Replacing residues in a nanobody against a peptidase M23 protein

The starting design was a nanobody that sat across strands and loops of its target, a peptidase M23 domain-containing protein. Every structure and every change in binding described here came from computation on predicted interfaces, and none was measured.

Target sequence: MNKPILMRFPLIGEWNTPNTPGSRIPSHGTNALGTRYAYDFLQLNWKKRGHPCYRSHVLSYLLFGVALSSCYCYGLPVYAPCDGRVVYVMDGCRERKRAWFFSDALMAFKNSRRRQNQEICEISGNAVIIQYTDTIYAAFCHLQPNSIAVAVGQYVKAGDFIGSIGHSGNSMFPHLHFQLMDSADFLHANGLPCAFAQYEVLENGQWHTVYGGIPTAQQRIRYAPVDEYV

Starting nanobody: EVQLVESGGGVVQPGGSLRLSCAASGFTISKWIMYWYRQAAGIERELIASIKTSGRTGYVDSVKGRFTISRDNSENTMYLQMNSLRAEDTGLYYCAALEHDPRTNRPPRKYWGQGTLVTVSS

This is the structural model for those sequences.
Amino acid sequence: MNKPILMRFPLIGEWNTPNTPGSRIPSHGTNALGTRYAYDFLQLNWKKRGHPCYRSHVLSYLLFGVALSSCYCYGLPVYAPCDGRVVYVMDGCRERKRAWFFSDALMAFKNSRRRQNQEICEISGNAVIIQYTDTIYAAFCHLQPNSIAVAVGQYVKAGDFIGSIGHSGNSMFPHLHFQLMDSADFLHANGLPCAFAQYEVLENGQWHTVYGGIPTAQQRIRYAPVDEYV
Amino acid sequence: EVQLVESGGGVVQPGGSLRLSCAASGFTISKWIMYWYRQAAGIERELIASIKTSGRTGYVDSVKGRFTISRDNSENTMYLQMNSLRAEDTGLYYCAALEHDPRTNRPPRKYWGQGTLVTVSS
């Protein structure tokens, strides 16, 4: 992996990265859409067998799905990982009210047959792109409808509130999809390697600080900033 | 109970000015992120200005230099000073407040006013 670009951790609290460049590259099984080094973040109940990301029973999920509010990370805040300029906002994408496999699969199939630019909504969902440098862009996907609190042309500082984790677009469970890429155009962007400046990992019952690290899919991580966000 | 009440909308000629107010109750406005949105007929609401708890302001390009967001913490009121108004500024103007505390790591909650109408007659 090339020398990764260092970003401030975009979330507060305890997290898992089920898809991460720390476990495989490309982290999502493809280089398409700038995803080569992308991260998925969600929260797990580490005390329950299977480490579920939702409160209800797995059988209830298979038969009926789960309400989005029962998913631990749904609605949680997302923060800017860097200073930069907002260059893209999509906030017109609807969100299914439940995380259910069959309805999400059906929606993905129907949307693949559409002829218009609605494909971006059905893949990324509601999204924000921040331009860090002339060649480095940070993208946040699957955001909750009406949660985005930044607009195109606005400058942000690291730690600024961006929006909330949702289930819009091509998403099986509420999570944050985060990536660095070399263009604001998802269709032509190449993914860029990303590491996080500081976070903690739970190892043998103790939290240890990591500097400039890349979380793996097995790690329980957290970020508790020493400064206040605004 | 959280309430936001906008006022100050009206009819104005192009190039004119208006000052919108958003009176807040049920919370302290300096402790939440405050926003102005506008909605022209037939389109989605768009964020146009924000003021963070620190007092730092943000604007979209279309209003930058013409609009100023501010707050008066003693009156628990946010303002939008709109100068050099144009026909495309016509719409419903909403204030919004975001209950957000990163220390609790809970889903933030957004509250909306009812809107105040601004018409820039051409």
């Amino acid at each position: 992996m090339n020398k990764p670009i260092l970003m401030r951790f975009p979330l507060i609290g305890e997290w898992n990265t089920p898809n991460t460049p720390g476990s495989r590259i490309p982290s999502h099984g493809t280089n398409a859409l700038g995803t080569r080094y992308a991260y998925d973040f969600l929260q797990l109940n580490w005390k329950k067998r299977g480490h579920p990301c939702y409160r209800s029973h797995v059988l209830s999920y298979l038969l009926f799905g789960v309400a989005l509010s029962s998913c631990y990370c749904y609605g949680l805040p997302v923060y800017a990982p860097c200073d930069g300029r907002v260059v893209y906002v999509m906030d017109g994408c609807r969100e299914r009210k439940r995380a259910w496999f069959f309805s999400d699969a059906l929606m993905a199939f129907k949307n693949s047959r559409r002829r218009q630019n609605q494909e971006i909504c059905e893949i990324s969902g509601n999204a924000v792109i921040i331009q860090y440098t002339d060649t480095i862009y940070a993208a946040f996907c699957h955001l909750q409808p009406n949660s985005i609190a930044v607009a195109v042309g606005q400058y942000v500082k690291a730690g600024d509130f961006i929006g909330s984790i949702g289930h819009s677009g091509n998403s099986m469970f509420p999570h944050l999809h985060f990536q660095l890429m070399d263009s604001a155009d998802f269709l032509h962007a190449n993914g860029l390697p990303c590491a996080f400046a500081q976070y903690e990992v739970l190892e043998n019952g103790q939290w240890h600080t990591v500097y400039g690290g890349i979380p793996t899919a097995q790690q329980r991580i957290r970020y508790a900033p020493v400064d206040e966000y605004v | 109970e959280v309430q936001l009440v906008e006022s100050g909308g009206g009819v104005v000629q192009p190039g004119g000015s208006l000052r919108l107010s958003c009176a807040a109750s049920g919370f302290t406005i300096s402790k939440w992120i405050m926003y102005w949105y506008r909605q022209a007929a037939g389109i989605e609401r768009e964020l146009i200005a924000s003021i963070k708890t620190s007092g730092r302001t943000g604007y979209v390009d279309s209003v930058k230099g013409r609009f100023t967001i501010s707050r008066d913490n003693s009156e628990n009121t946010m303002y939008l000073q709109m100068n050099s108004l144009r026909a495309e500024d016509t719409g419903l103007y909403y204030c919004a407040a975001l209950e957000h505390d990163p220390r609790t790591n809970r889903p933030p909650r957004k509250y909306w006013g009812q809107g105040t109408l601004v018409t820039v007659s051409s």

With each chain numbered sequentially, the binder's CDR3 loop placed Leu98, His100 and Pro108 against target Phe161, while His100 and Asn105 made hydrogen bonds to target Tyr79 and Ile12, respectively. In CDR2, Lys52 lay against target Asp160, and Arg56 formed a salt bridge with it. Tyr35 of CDR1 and several framework residues met the target around Ala149 to Gly153.

Trial 1. Methionine in place of Arg106 and arginine in place of Pro108, both in the binder's CDR3, scored far below the starting design. Arg106 had only grazed target Leu76 and Pro77, whereas Pro108 had rested on Phe161. The variant could not be placed reliably. A long, charged side chain may have suited that aromatic surface poorly, but the pair did not separate the two effects.

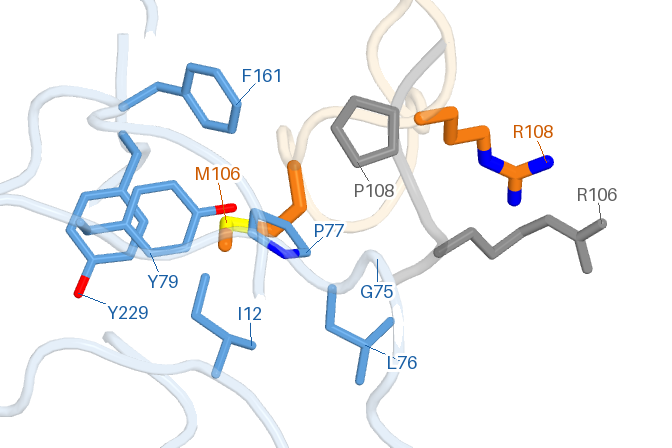
Methionine in place of Arg106 and arginine in place of Pro108, overlaid on the earlier pose near target Leu76, Pro77 and Phe161, with old side chains gray, new ones orange and target residues blue. These views use one predicted model apiece and draw its polar contacts as dashes; a bond that most other predictions lack is treated as absent in the text.

Trial 2. With valine in place of Lys110 in CDR3, the nanobody scored below the running best. The lysine had brushed target Asn146 and Ile148; valine made no lasting contact, and binder Lys52 came away from target Asp160. Lysine's reach and polar tip may have been useful here.

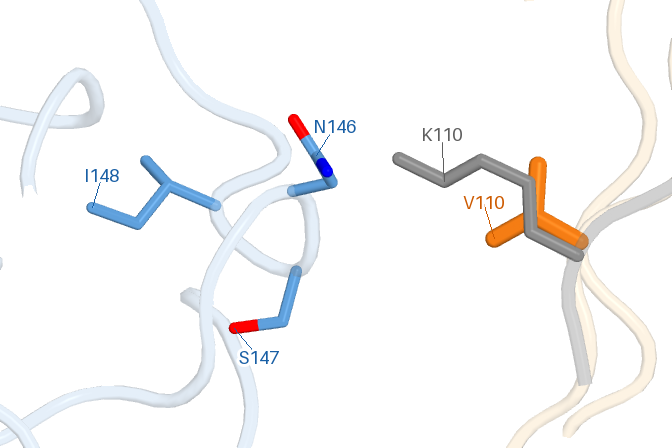
Valine in place of Lys110, with target Asn146, Ser147 and Ile148.

Trial 3. Arginine in place of Tyr35 in CDR1, with aspartate in place of Lys52 in CDR2, scored far below the running best. Tyr35 had leaned on target Ala149, and Lys52 on Asp160 and Val230. No dependable pose emerged. Either a charge beside the small, nonpolar alanine or repulsion between two aspartates could have been responsible.

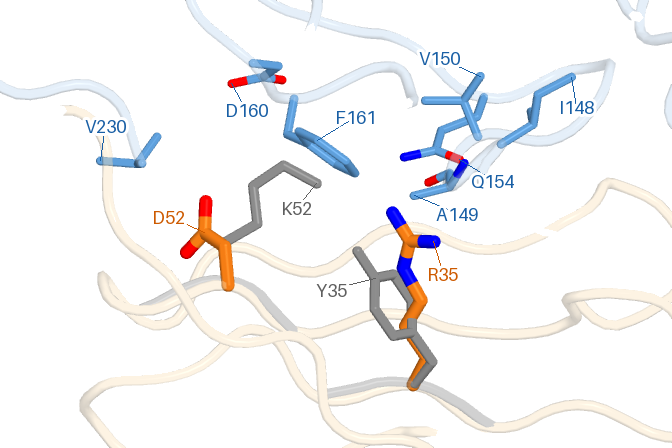
Arginine in place of Tyr35 and aspartate in place of Lys52, overlaid on the earlier pose near target Ala149, Asp160 and Val230.

Trial 4. Methionine in place of Tyr59 in CDR2 scored about level with the running best and was not kept. Both side chains merely skimmed target Gln154, which suggested that little depended on this position.

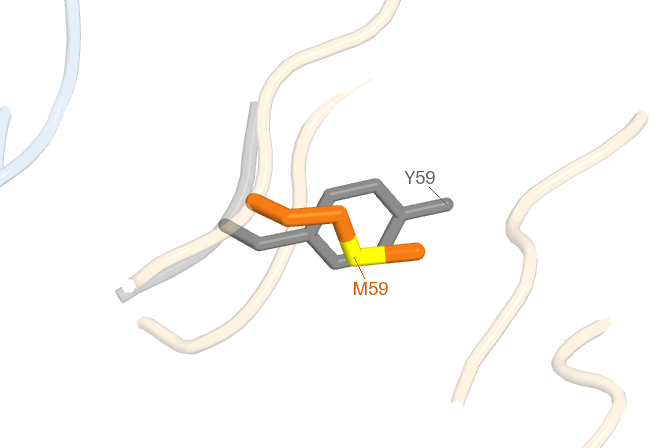
Methionine in place of the binder's Tyr59.

Trial 5. Two CDR2 replacements, phenylalanine in place of Ser50 and arginine in place of Lys52, together scored far below the running best. Phenylalanine pressed against target Gln154, which serine had hardly reached. Arginine exchanged lysine's contacts with target Asp160 and Val230 for a hydrogen bond to the backbone of Phe161, and binder Leu47 lost target Ala151. The added bulk may have disturbed the fit despite the new contacts.

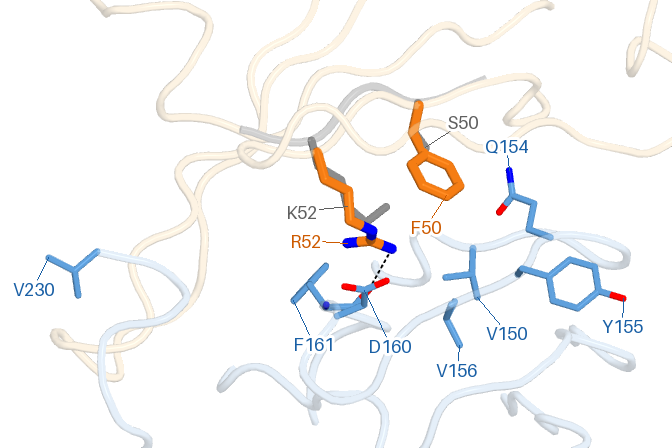
Phenylalanine in place of Ser50 and arginine in place of Lys52, with target Gln154, Asp160, Phe161 and Val230.

Trial 6. Leucine in place of Lys52 in CDR2 scored above the starting design and became the running best. Leucine stayed against target Asp160 but no longer met Val230. Elsewhere, binder Ile33 gained target Phe161, His100 reached Val230, and Lys64 formed a hydrogen bond to the backbone of Gly153. Binder Leu47 lost target Ala151, and Asp61 lost its salt bridge to Arg85. With binder Arg56 already paired with Asp160, position 52 may have been better served by a compact, nonpolar side chain than by a charge.

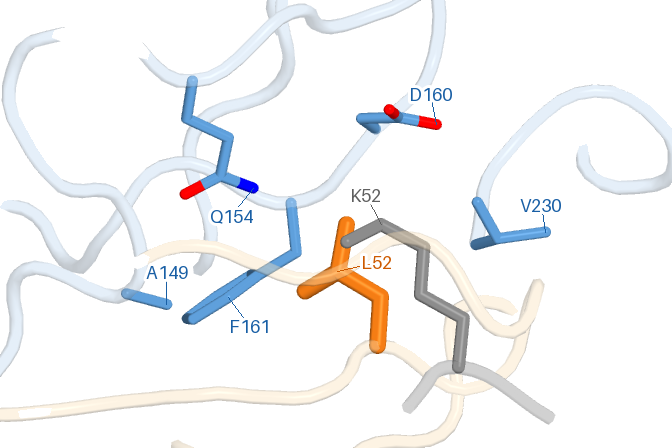
Leucine in place of Lys52, with target Asp160, Phe161 and Val230.

Trial 7. Alanine in place of Pro107 in CDR3 scored far below the running best, which now carried Leu52. Proline had covered target Gly75 and Leu76, while alanine reached only Gly75. The new contacts of binder Lys64 with Gly153 and His100 with Val230 also disappeared. The proline ring probably supplied both nonpolar surface and stiffness to the loop.

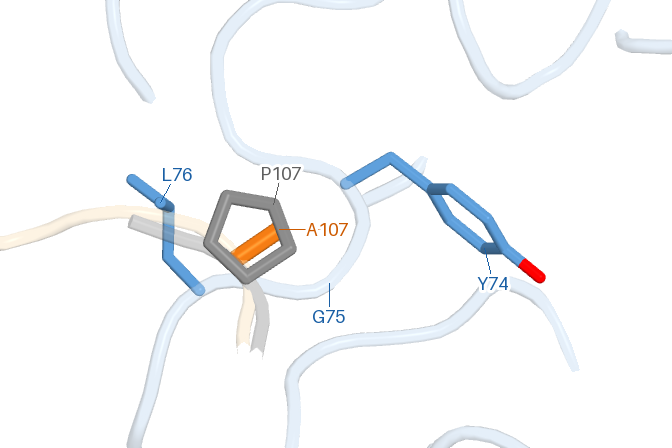
Alanine in place of Pro107, with target Tyr74, Gly75 and Leu76.

Trial 8. Tried alone, arginine in place of Pro108 scored far below the running best. This CDR3 proline had nestled against target Pro77 and Phe161, and with arginine the nanobody's placement was uncertain. The patch seemed to prefer a compact, nonpolar ring, and this replacement could have sufficed to explain the first trial.

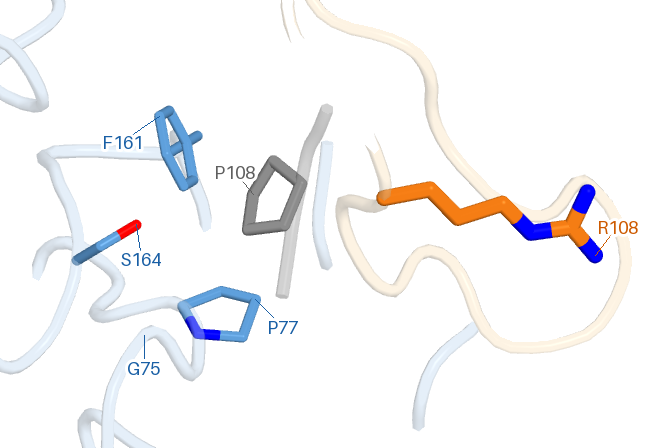
Arginine in place of Pro108, overlaid on the earlier pose near target Pro77 and Phe161.

Trial 9. A variant with glutamate in place of Thr57 in CDR2 and methionine in place of Asn105 in CDR3 scored far below the running best. Position 57 lost its faint contact with target Gln154. Methionine lay against target Ile12 and Gly13 but lacked asparagine's hydrogen bond to the Ile12 backbone. That bond was a plausible cause, though glutamate could have contributed.

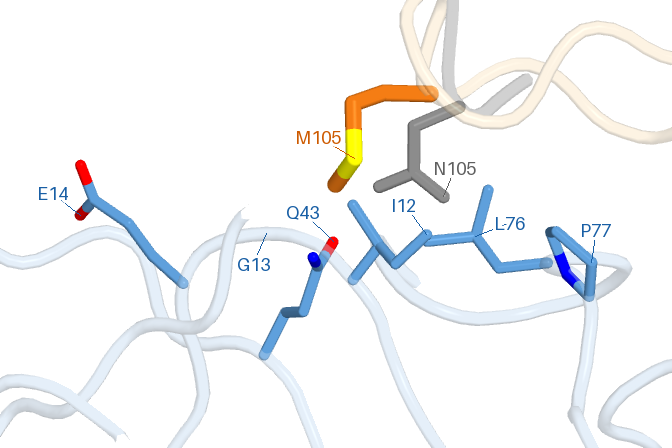
Methionine in place of Asn105, with target Ile12 and Gly13.

Trial 10. Proline in place of the binder's Asn105 also scored far below the running best. It still touched target Ile12, but proline cannot donate a hydrogen bond, and the link to the backbone vanished. Among other losses, binder Pro102 left target Tyr229. Both variants at position 105 suggested that touching Ile12 was not enough, although proline may also have bent the loop.

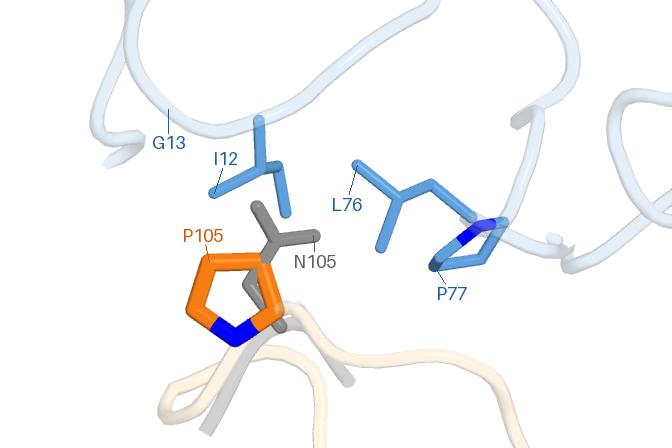
Proline in place of Asn105, with target Ile12, Gly13, Leu76 and Pro77.

Trial 11. With asparagine in place of Pro102 and aspartate in place of Arg106, both in CDR3, the design scored far below the running best. Pro102 had sat against target Tyr79 and Tyr229, while Arg106 had only skirted Leu76 and Pro77. There was no trustworthy pose to inspect. Proline often fits well against aromatic rings, so its loss may have mattered, as may the reversed charge at 106.

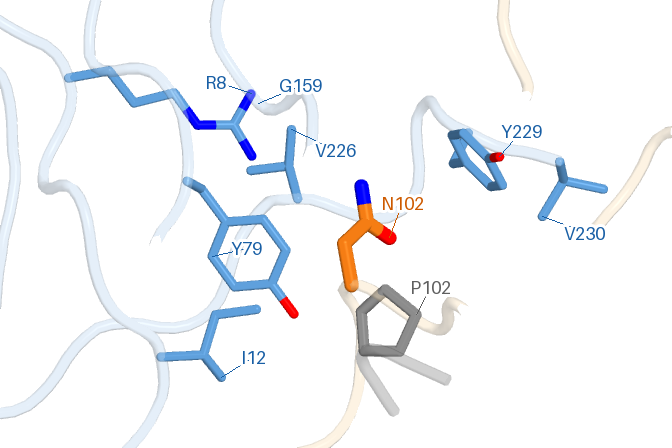
Asparagine in place of Pro102, with target Tyr79, Val226 and Tyr229.

Trial 12. Serine in place of Thr104 in CDR3 scored far below the running best. Threonine had made no consistent contact, and serine only lightly met target Ile12, Pro77 and Tyr79, so these contacts explained little. However, binder His100 lost both its contact with Pro77 and its hydrogen bond to Tyr79. Threonine's branched side chain may have helped hold the loop in shape.

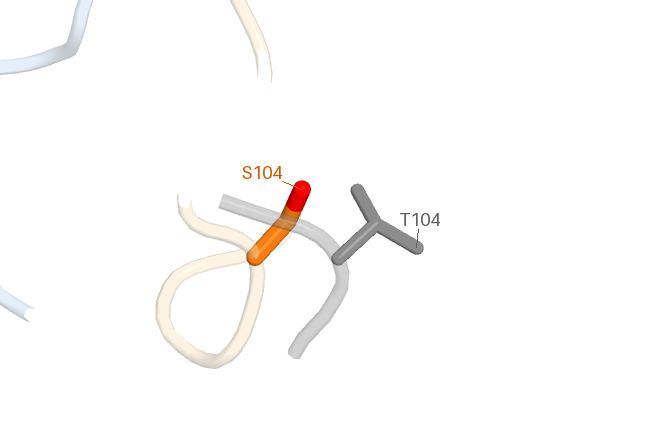
Serine in place of the binder's Thr104.

Trial 13. Tyrosine in place of His100, together with isoleucine in place of Arg106, gave a CDR3 variant that scored below the running best. Tyrosine kept histidine's contacts with target Tyr79 and Phe161 but lost Pro77, Val230 and the hydrogen bond to Tyr79. Isoleucine remained as peripheral as arginine had been. The larger ring at 100 seemed the likelier cause, though it was not tried alone.

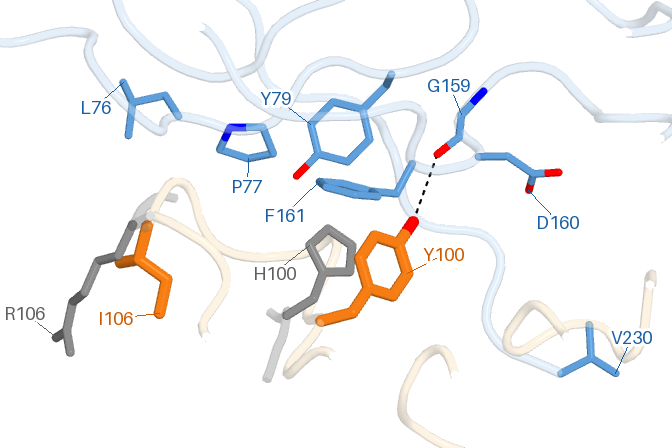
Tyrosine in place of His100 and isoleucine in place of Arg106, with target Leu76, Pro77, Tyr79 and Phe161.

Trial 14. Phenylalanine in place of Tyr35 in CDR1 and threonine in place of Ser54 in CDR2 scored above the running best, and both were kept. Phenylalanine held the contact with target Ala149 without tyrosine's hydroxyl, while threonine settled against target Val230, which serine had scarcely touched. Either could have improved the nonpolar fit. Binder Lys64 lost Gly153 and His100 lost Val230, as in several lower-scoring variants, so those contacts appeared dispensable.

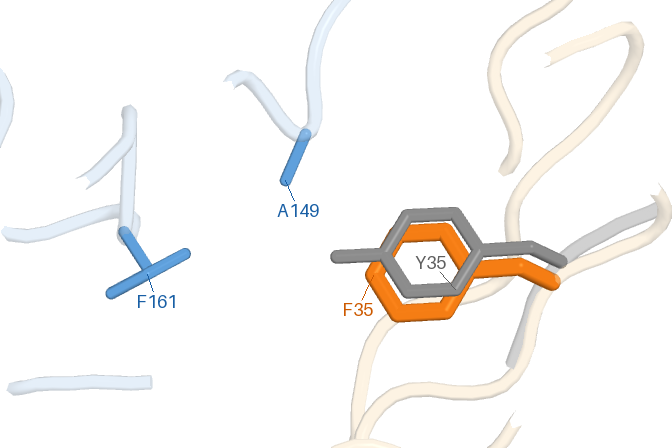
Phenylalanine in place of Tyr35, with target Ala149 and Phe161.

The best design overall carried Phe35, Leu52 and Thr54. It scored above the start, and its interface was predicted with moderate confidence.

Final nanobody: EVQLVESGGGVVQPGGSLRLSCAASGFTISKWIMFWYRQAAGIERELIASILTTGRTGYVDSVKGRFTISRDNSENTMYLQMNSLRAEDTGLYYCAALEHDPRTNRPPRKYWGQGTLVTVSS

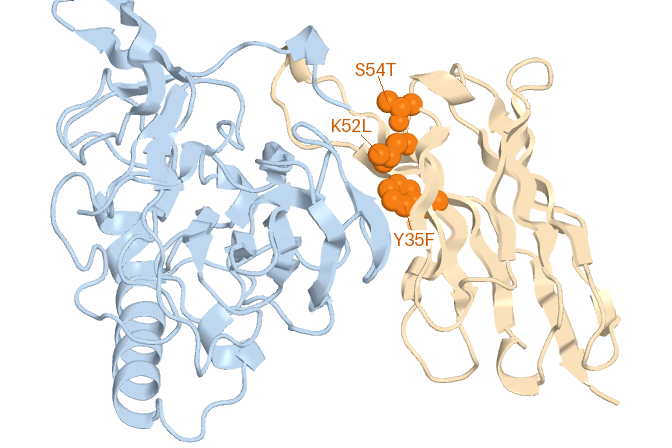
The whole final complex, with the target pale blue, the binder pale orange, and the changed side chains Phe35, Leu52 and Thr54 as orange spheres.

Against this target, the predictions favored a CDR3 that kept its shape and its close contacts. Binder Pro102, Pro107 and Pro108 supplied compact rings against target Tyr229, Leu76 and Phe161, respectively, and Ile33 and Leu98 added nonpolar cover on Phe161. Hydrogen bonds ran from binder His100 to target Tyr79, from Asn105 to the Ile12 backbone and, in the final model, from Lys110 to the Asn146 backbone, with Thr104 apparently supporting the loop.

Outside CDR3, the predictions favored uncharged side chains, with binder Phe35 on target Ala149 and Leu52 and Thr54 on Val230, alongside the salt bridge from Arg56 to target Asp160. They disfavored the paired replacements that put new charges at binder positions 35 and 52 or extra bulk at 50 and 52, as well as every variant that removed a CDR3 proline or gave up the hydrogen bond of His100 or Asn105.